# Mutating a minibinder against a bacterial protein-L-isoaspartate O-methyltransferase

The target is bacterial protein-L-isoaspartate O-methyltransferase: MFGRTSDEEKYTRLRRKMVEKQIVARGIHDRAVIKAMLEIPRHEFVPAKMRHLSYTDSPLPIGYDQTISQPYIVALMSQELQVRPQHRVLEIGTGSGYQAAILSRLAGEVHTVEIVPELYQRSSAVFLALELDNIFSHLGDGSIGLKQHAPFDRIIVTAAPGIVPDRLIEQLADDGRLILPVGTFEQKLVTIIKHDGVTEQIDGPKVRFVPMTGIIEKIN

Our starting minibinder is: MDREEFRELAAEVLRLLRRMERLYDSDDDDDFDEFEEIIDEIRRLLRRMGLSELLYNYEFISAGYFARFLKEQYGISGFDFEDVLR

This is the structural model for those sequences.
Amino acid sequence: MFGRTSDEEKYTRLRRKMVEKQIVARGIHDRAVIKAMLEIPRHEFVPAKMRHLSYTDSPLPIGYDQTISQPYIVALMSQELQVRPQHRVLEIGTGSGYQAAILSRLAGEVHTVEIVPELYQRSSAVFLALELDNIFSHLGDGSIGLKQHAPFDRIIVTAAPGIVPDRLIEQLADDGRLILPVGTFEQKLVTIIKHDGVTEQIDGPKVRFVPMTGIIEKIN
Amino acid sequence: MDREEFRELAAEVLRLLRRMERLYDSDDDDDFDEFEEIIDEIRRLLRRMGLSELLYNYEFISAGYFARFLKEQYGISGFDFEDVLR
Repeated sequence: MFGRTSDEEKYTRLRRKMVEKQIVARGIHDRAVIKAMLEIPRHEFVPAKMRHLSYTDSPLPIGYDQTISQPYIVALMSQELQVRPQHRVLEIGTGSGYQAAILSRLAGEVHTVEIVPELYQRSSAVFLALELDNIFSHLGDGSIGLKQHAPFDRIIVTAAPGIVPDRLIEQLADDGRLILPVGTFEQKLVTIIKHDGVTEQIDGPKVRFVPMTGIIEKIN
Repeated sequence: MDREEFRELAAEVLRLLRRMERLYDSDDDDDFDEFEEIIDEIRRLLRRMGLSELLYNYEFISAGYFARFLKEQYGISGFDFEDVLR
């Protein structure tokens, strides 16, 4: 059993400051989300040479034209998704793995799909090292969902499709919520709620995520 | 704001993005505060430009991506590559 290094003590202090100044100060109030953001070591999901920037109020590049999202957007999407401990959650676009790691503290299980093999391997290694045993990684085209494990109580998409993918709505359980950025030039964060087979869309703030790649992109 | 003033502010945002990009390749602990200052200044300029929607979840982590955004959304291009690439 090893004690915390001086670097880990520094990162713990920076993480607490991130939560205070970027998350709580901006109106995030879900206690489970706040607790998860205090516990998950964001710096383990950032390339080693950029670890000193992990807790800044910004997305950071992780290679392959992808980013680890801004801490605030991770918290906002997690809060708006309204995750409960019994839920099965689907994430499209594992990326760094940070969003999945946050969700793993909120949900019963998290299924995450990544199309870039190198990001799939890197994030899987971090999940293993952190012993996040309720995360199930899948290599593939997430734009078509993950039908063999459907339905999901909650679905989150971290790349912007041009339109809301019908296949993700089909894989959403009744009383489920799906949150995603939608649009090409003007993107907004939307929440889709399904009740008795009928969907309702709730519009959120304007955003600018990386474009979604896969079969759905080519339909437009 | 007129088109020339908007373009001048856009050029400054591009210069700040280039400075930010150089910090990605540095592991100096002093870079944390410099990075935060650059982000704050970019946010101030974006607000003046009427681009407040980019403040919450911008993925503009490179001058190249922002330049492409300007061309696609506003038809603005022709920035001095030396200034942008520095």

Every structure and binding effect here is computed rather than measured.

## Y24M/E36L

My guess, from the prediction, is that Y24M/E36L greatly weakens binding. In the starting design, our incumbent, Y24 rests on target M50 and P61, and E36 hydrogen-bonds to the backbone of target D57. Leucine's side chain cannot make that bond, but the mutant has no reliable pose, so either mutation could be responsible.

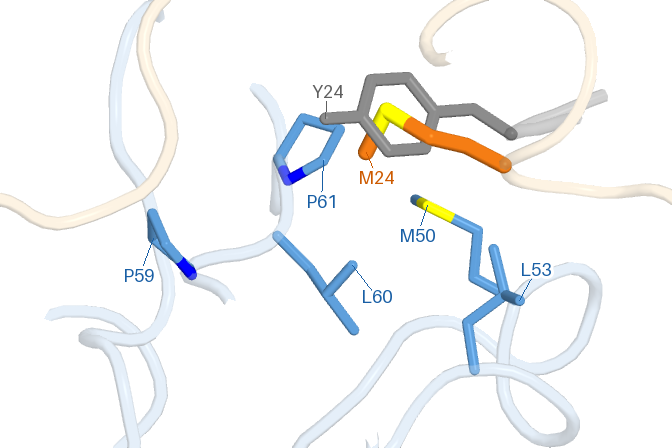
Y24M, overlaid on the incumbent's pose, near target M50 and P61, with the old side chain gray, the new orange and target residues blue. Dashes in these pictures mark polar contacts in a single prediction; the text follows the consensus of the predictions, so the two can differ.

## D29E/F32L/F35Y/E72Q

Under D29E/F32L/F35Y/E72Q, predicted binding is worse. Binder F32 lies against target L14, Y55 and T56, a patch the smaller leucine only grazes, and Q72 lets go of target F185. Binder E29 keeps the salt bridge to target K10 and Y35 gains a hydrogen bond to target S58, so I suspect the lost packing.

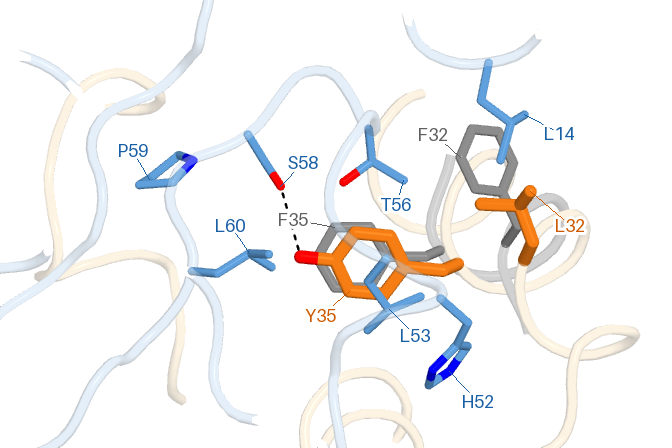
F35Y and F32L beside target L14, L53, T56 and S58.

## D27E/F35Y/N57L/E59P

The D27E/F35Y/N57L/E59P combination severely compromises predicted affinity, and no convincing pose emerges. In the incumbent's loop, N57 and E59 both pair backbone to backbone with target R208. Proline has no amide hydrogen to donate, which could disrupt that pairing, though the other mutations may contribute.

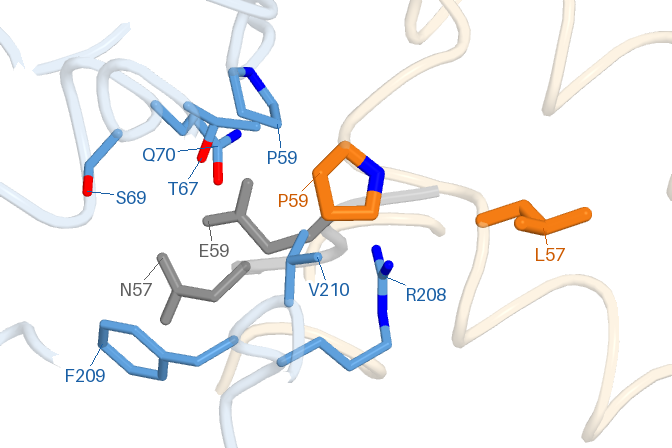
E59P and N57L near target T67, R208 and F209.

## L23V/E53F/F69D/E72M

So here's the deal with L23V/E53F/F69D/E72M: it is predicted to bind about the same. Binder F53 spreads over target F185, E186 and K206, and D69 forms a salt bridge with target R208, while M72 loses target F185. Gains and losses may cancel, and the incumbent stays.

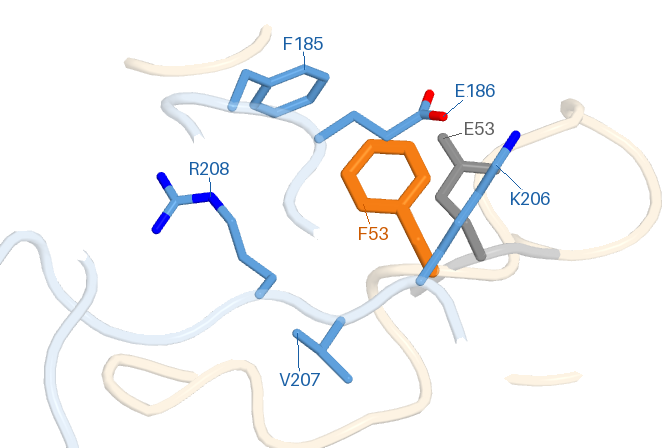
E53F beside target F185, E186 and K206.

## Y58S/E59A/I61T/Q73D

For Y58S/E59A/I61T/Q73D, predicted affinity rises, making this the new incumbent. Binder Y58 hardly reached the target, whereas the small serine hydrogen-bonds to target T67 and S69. Binder A59 keeps the backbone pairing with target R208, T61 adds contact with target L60, and D73, on helix 3, offers target R208 a complementary charge. Smaller side chains may let the loop settle closer, but the credit is shared.

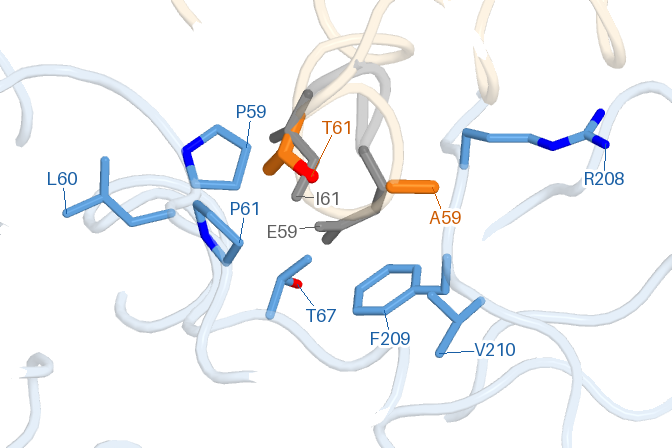
E59A and I61T among target P59, P61, T67 and R208.

## D29W/S58F

Against the target, D29W/S58F is predicted to perform on par with the incumbent, which we keep. Binder W29 trades a salt bridge for packing on target K10, Y11, L14 and H52. Binder F58 gives up serine's hydrogen bonds and leans on target P59. Either those bonds are dispensable or the tryptophan compensates.

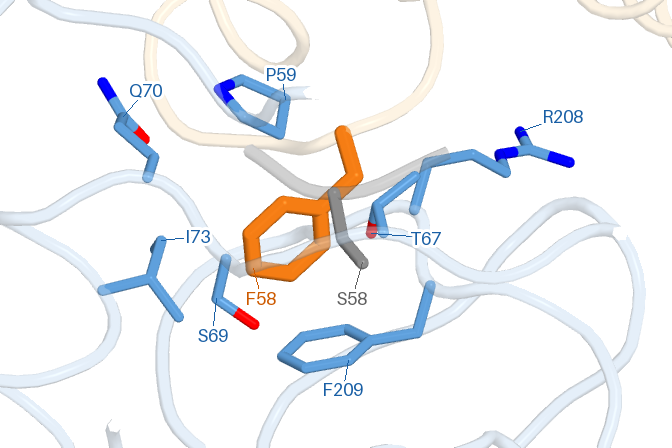
S58F near target P59, T67 and S69.

## D27I/E36N/Y56S/N57M

Going by the model, my guess is that D27I/E36N/Y56S/N57M sharply weakens binding. In the incumbent, Y56 covers target S58 and P59, N57 pairs with the backbone of target Q70, and E36 holds the backbone of target D57. With no trustworthy pose, we cannot tell which disturbance matters.

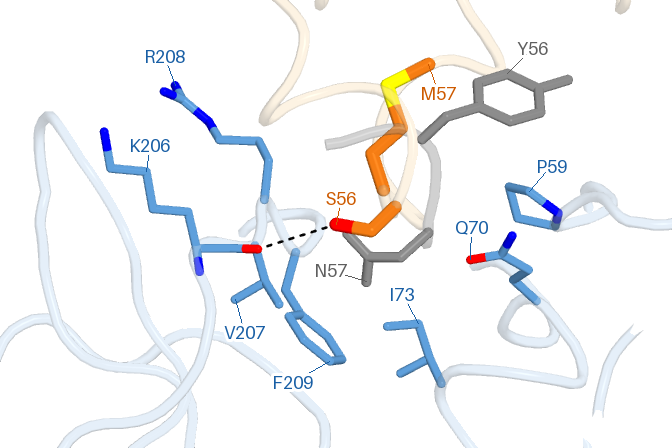
N57M and Y56S near target P59, Q70 and I73.

## Y24R/D27G/F35A/L55V

Under Y24R/D27G/F35A/L55V, computed binding is worse. Binder A35 only brushes target L53 and T56, where phenylalanine packed, and V55 loses target V207. Binder R24 still reaches target M50, L60 and P61, but its charge may suit that greasy patch poorly.

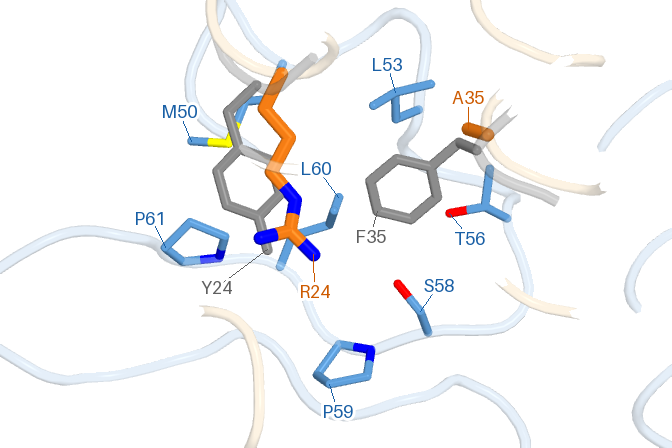
Y24R and F35A facing target M50, L53, T56 and P61.

## Y24E/F35Y

The Y24E/F35Y pair badly compromises predicted affinity. Binder E24 loses target L60 and brings a carboxylate against nonpolar target M50 and P61, where shedding water is probably costly. Binder Y35 keeps most of phenylalanine's packing, yet it appears only in losing mutants, so both remain suspects.

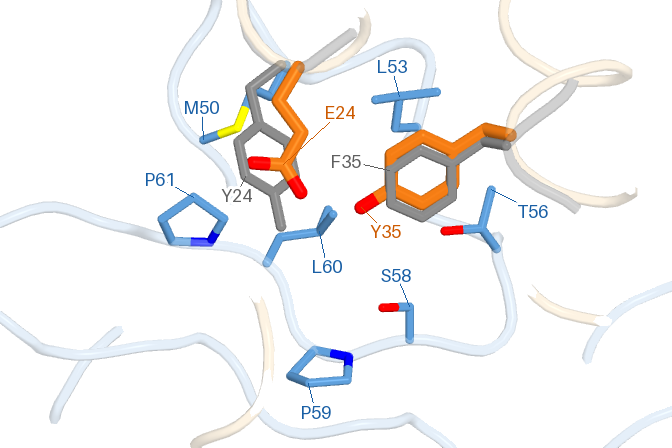
F35Y and Y24E beside target M50, L53, L60 and P61.

## Y56M/N57S

Here's the deal with Y56M/N57S: the model has it binding better, and it becomes the incumbent. Binder S57 keeps the backbone pairing with target Q70 and adds a hydrogen bond to the backbone of target R208, while S52 gains one to that of target K206. Binder M56 makes less contact than tyrosine did, so the benefit may lie in how the loop sits.

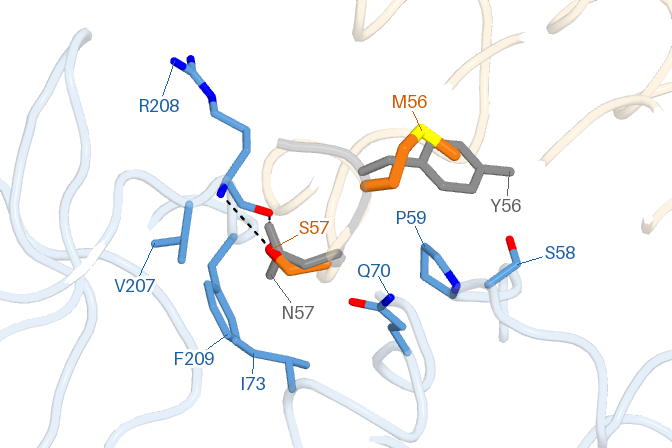
N57S and Y56M near target P59, Q70, I73 and R208.

## S57A/F60I

For S57A/F60I, predicted affinity rises, and we carry both mutations forward. Binder A57 gives up the bond to target R208 but keeps its backbone pairing and packs on target Q70 as well as I73. Binder I60 rests on target R208, just as phenylalanine did. A snugger fit is plausible, but these contacts explain little.

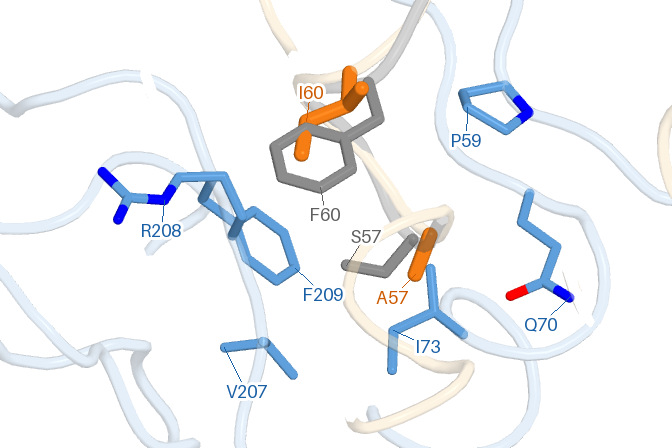
S57A and F60I near target Q70, I73 and R208.

## Y24R/D25P/S58Q/E72Q

Against the target, Y24R/D25P/S58Q/E72Q is predicted to perform far worse than the incumbent, with no dependable pose. It removes the charges that pair binder D25 with target K49 and binder E72 with target R208. It also replaces the ring at binder 24 and the serine next to target S69, leaving several possible causes.

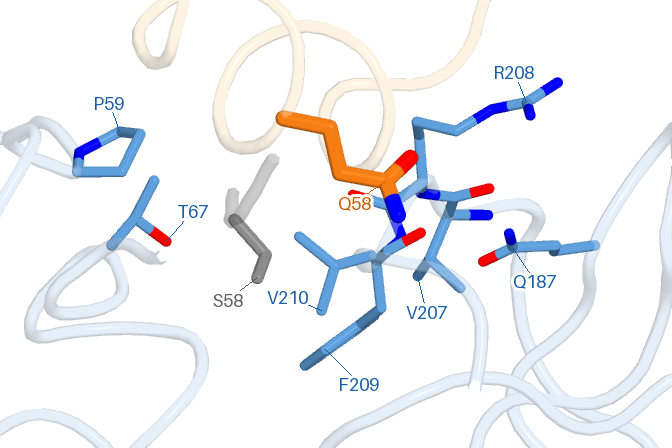
S58Q, overlaid on the incumbent's pose, near target T67, R208 and F209.

## D29L/D31Q/I60L/Y65L

My guess from the computation is that D29L/D31Q/I60L/Y65L weakens binding. Binder L60 slips off target R208, so side-chain shape may matter there. Binder L29 loses the salt bridge to target K10, though the level tryptophan mutant lost it too. Binder positions 31 and 65 make little contact before or after.

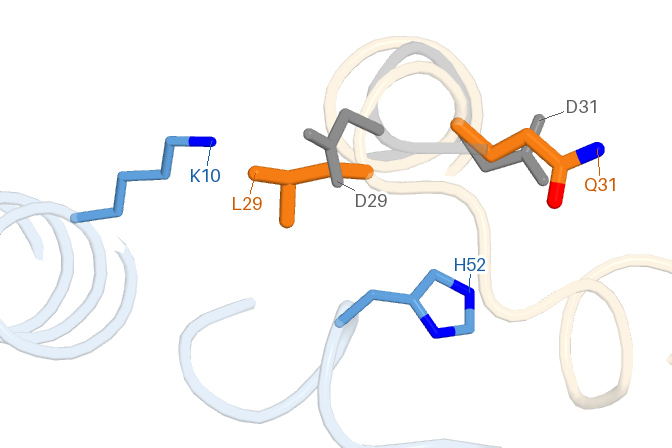
D29L and D31Q beside target K10 and H52.

## D27G/A57S

Under D27G/A57S, predicted binding is essentially unaffected, and the incumbent stands. Binder 27 is peripheral, and S57 retains the backbone pairing with target Q70 and the packing on target I73. Serine and alanine look interchangeable, hinting that F60I drove the earlier gain, although no mutant isolates it.

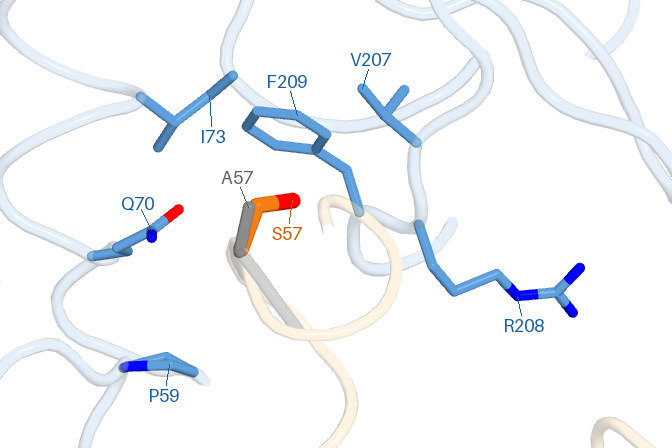
A57S beside target Q70 and I73.

## D31Y/F35L/A57N/S58A

The D31Y/F35L/A57N/S58A combination heavily compromises predicted affinity, and the pose becomes uncertain. Binder A58 lacks a hydroxyl for target S69, and L35 takes a ring away from target L53 and T56. But earlier designs hold a pose without either feature, and with binder N57, so the cause is unresolved.

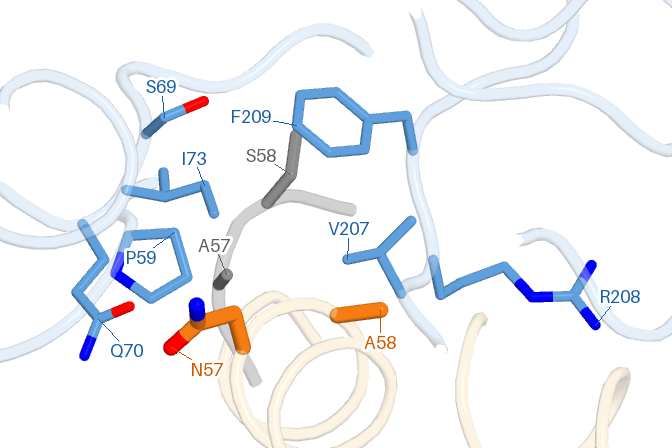
A57N and S58A, overlaid on the incumbent's pose, near target S69, Q70 and I73.

## L55V/A57S/Y65S/D73E

So here's the deal with L55V/A57S/Y65S/D73E: modelled binding is about the same, and we keep the incumbent. Binder E73 preserves the salt bridge to target R208 and the hydrogen bond to the backbone of target E186, despite nearing that residue's negative charge. Binder 55 and 65 have little contact to lose, and S57 is again tolerated.

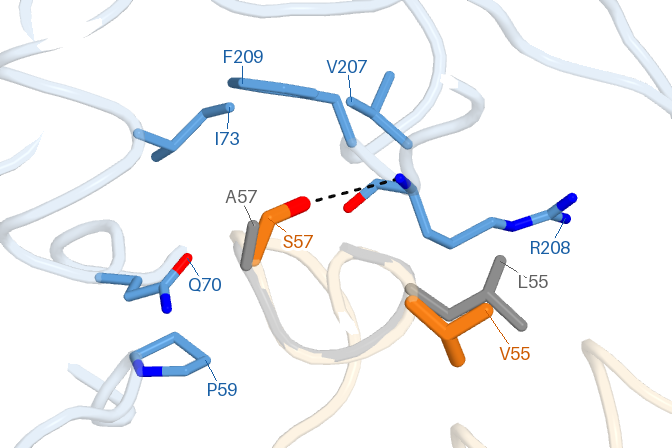
A57S and L55V near target Q70, I73, V207 and R208.

## D29E/F35A

For D29E/F35A, predicted affinity stays level, so neither mutation is kept. Binder E29 loses steady contact with target K10, and A35 gives up most packing on target L53 and T56. New contacts, from binder D31 to target H52 and binder I39 to target D57, may compensate. Apparently neither the salt bridge nor the ring is essential.

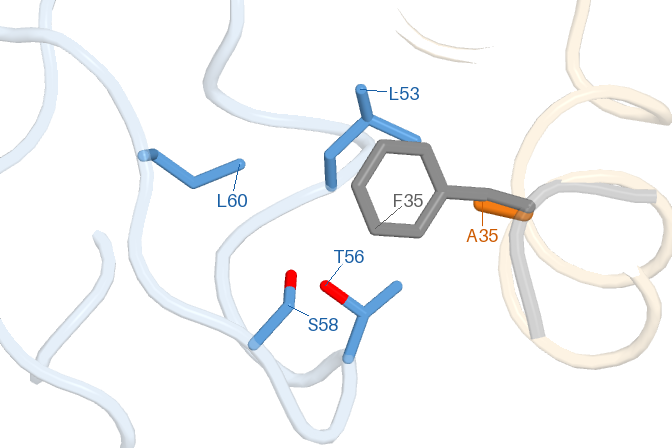
F35A facing target L53, T56 and S58.

## S26H/D73L

Against the target, S26H/D73L is predicted to perform worse than the incumbent. Binder H26 keeps the backbone hydrogen bond to target H52. Binder L73 still packs on target F185, but forfeits the salt bridge to target R208 and the bond to the backbone of target E186. Losing the carboxylate is the likelier cause.

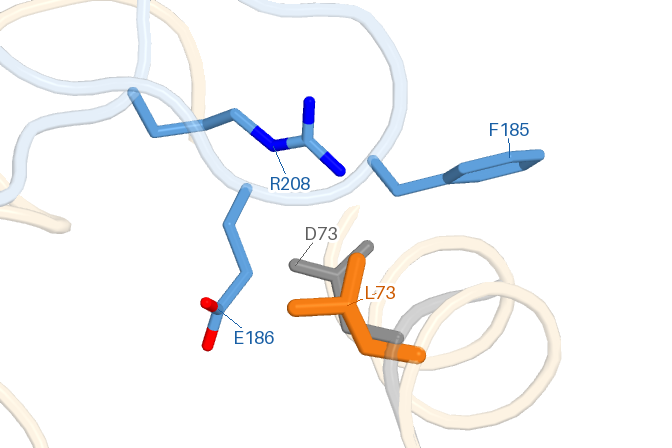
D73L beside target F185, E186 and R208.

## What this target wants

The best design carries Y56M/N57A/Y58S/E59A/F60I/I61T/Q73D and is predicted to bind far better than the start, in a confidently modelled pose: MDREEFRELAAEVLRLLRRMERLYDSDDDDDFDEFEEIIDEIRRLLRRMGLSELLMASAITSAGYFARFLKEDYGISGFDFEDVLR

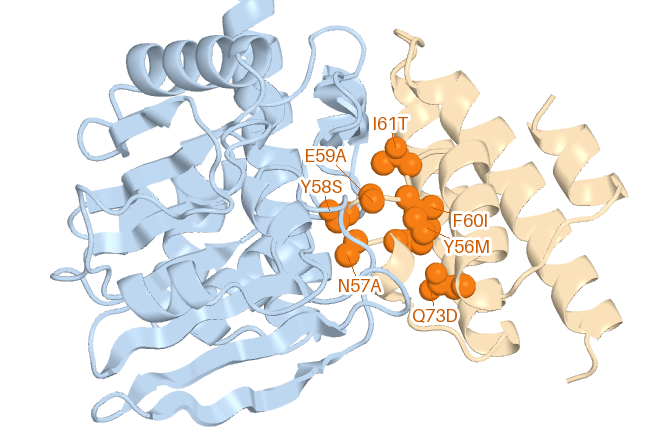
The final complex, with the target pale blue, the binder pale orange and side chains changed from the start as orange spheres.

The predictions favor a compact binder loop whose backbone pairs with target Q70 and R208. That means alanine or serine at binder 57, alanine at 59, isoleucine at 60 against target R208, and threonine at 61 against target P59, L60 and P61. Serine suits binder 58, though phenylalanine is tolerated alongside D29W. On helix 3, they favor an acid at binder 73 facing target R208, with E72 beside it.

They also favor keeping binder Y24 on target M50, L60 and P61, binder F32 on target L14, Y55 and T56, and binder E36 at the backbone of target D57. Every mutant altering these fares worse, though always with other mutations aboard. With the same caution, avoid a charge at binder 24, tyrosine at 35, leucine or methionine at 57, proline at 59 and leucine at 73.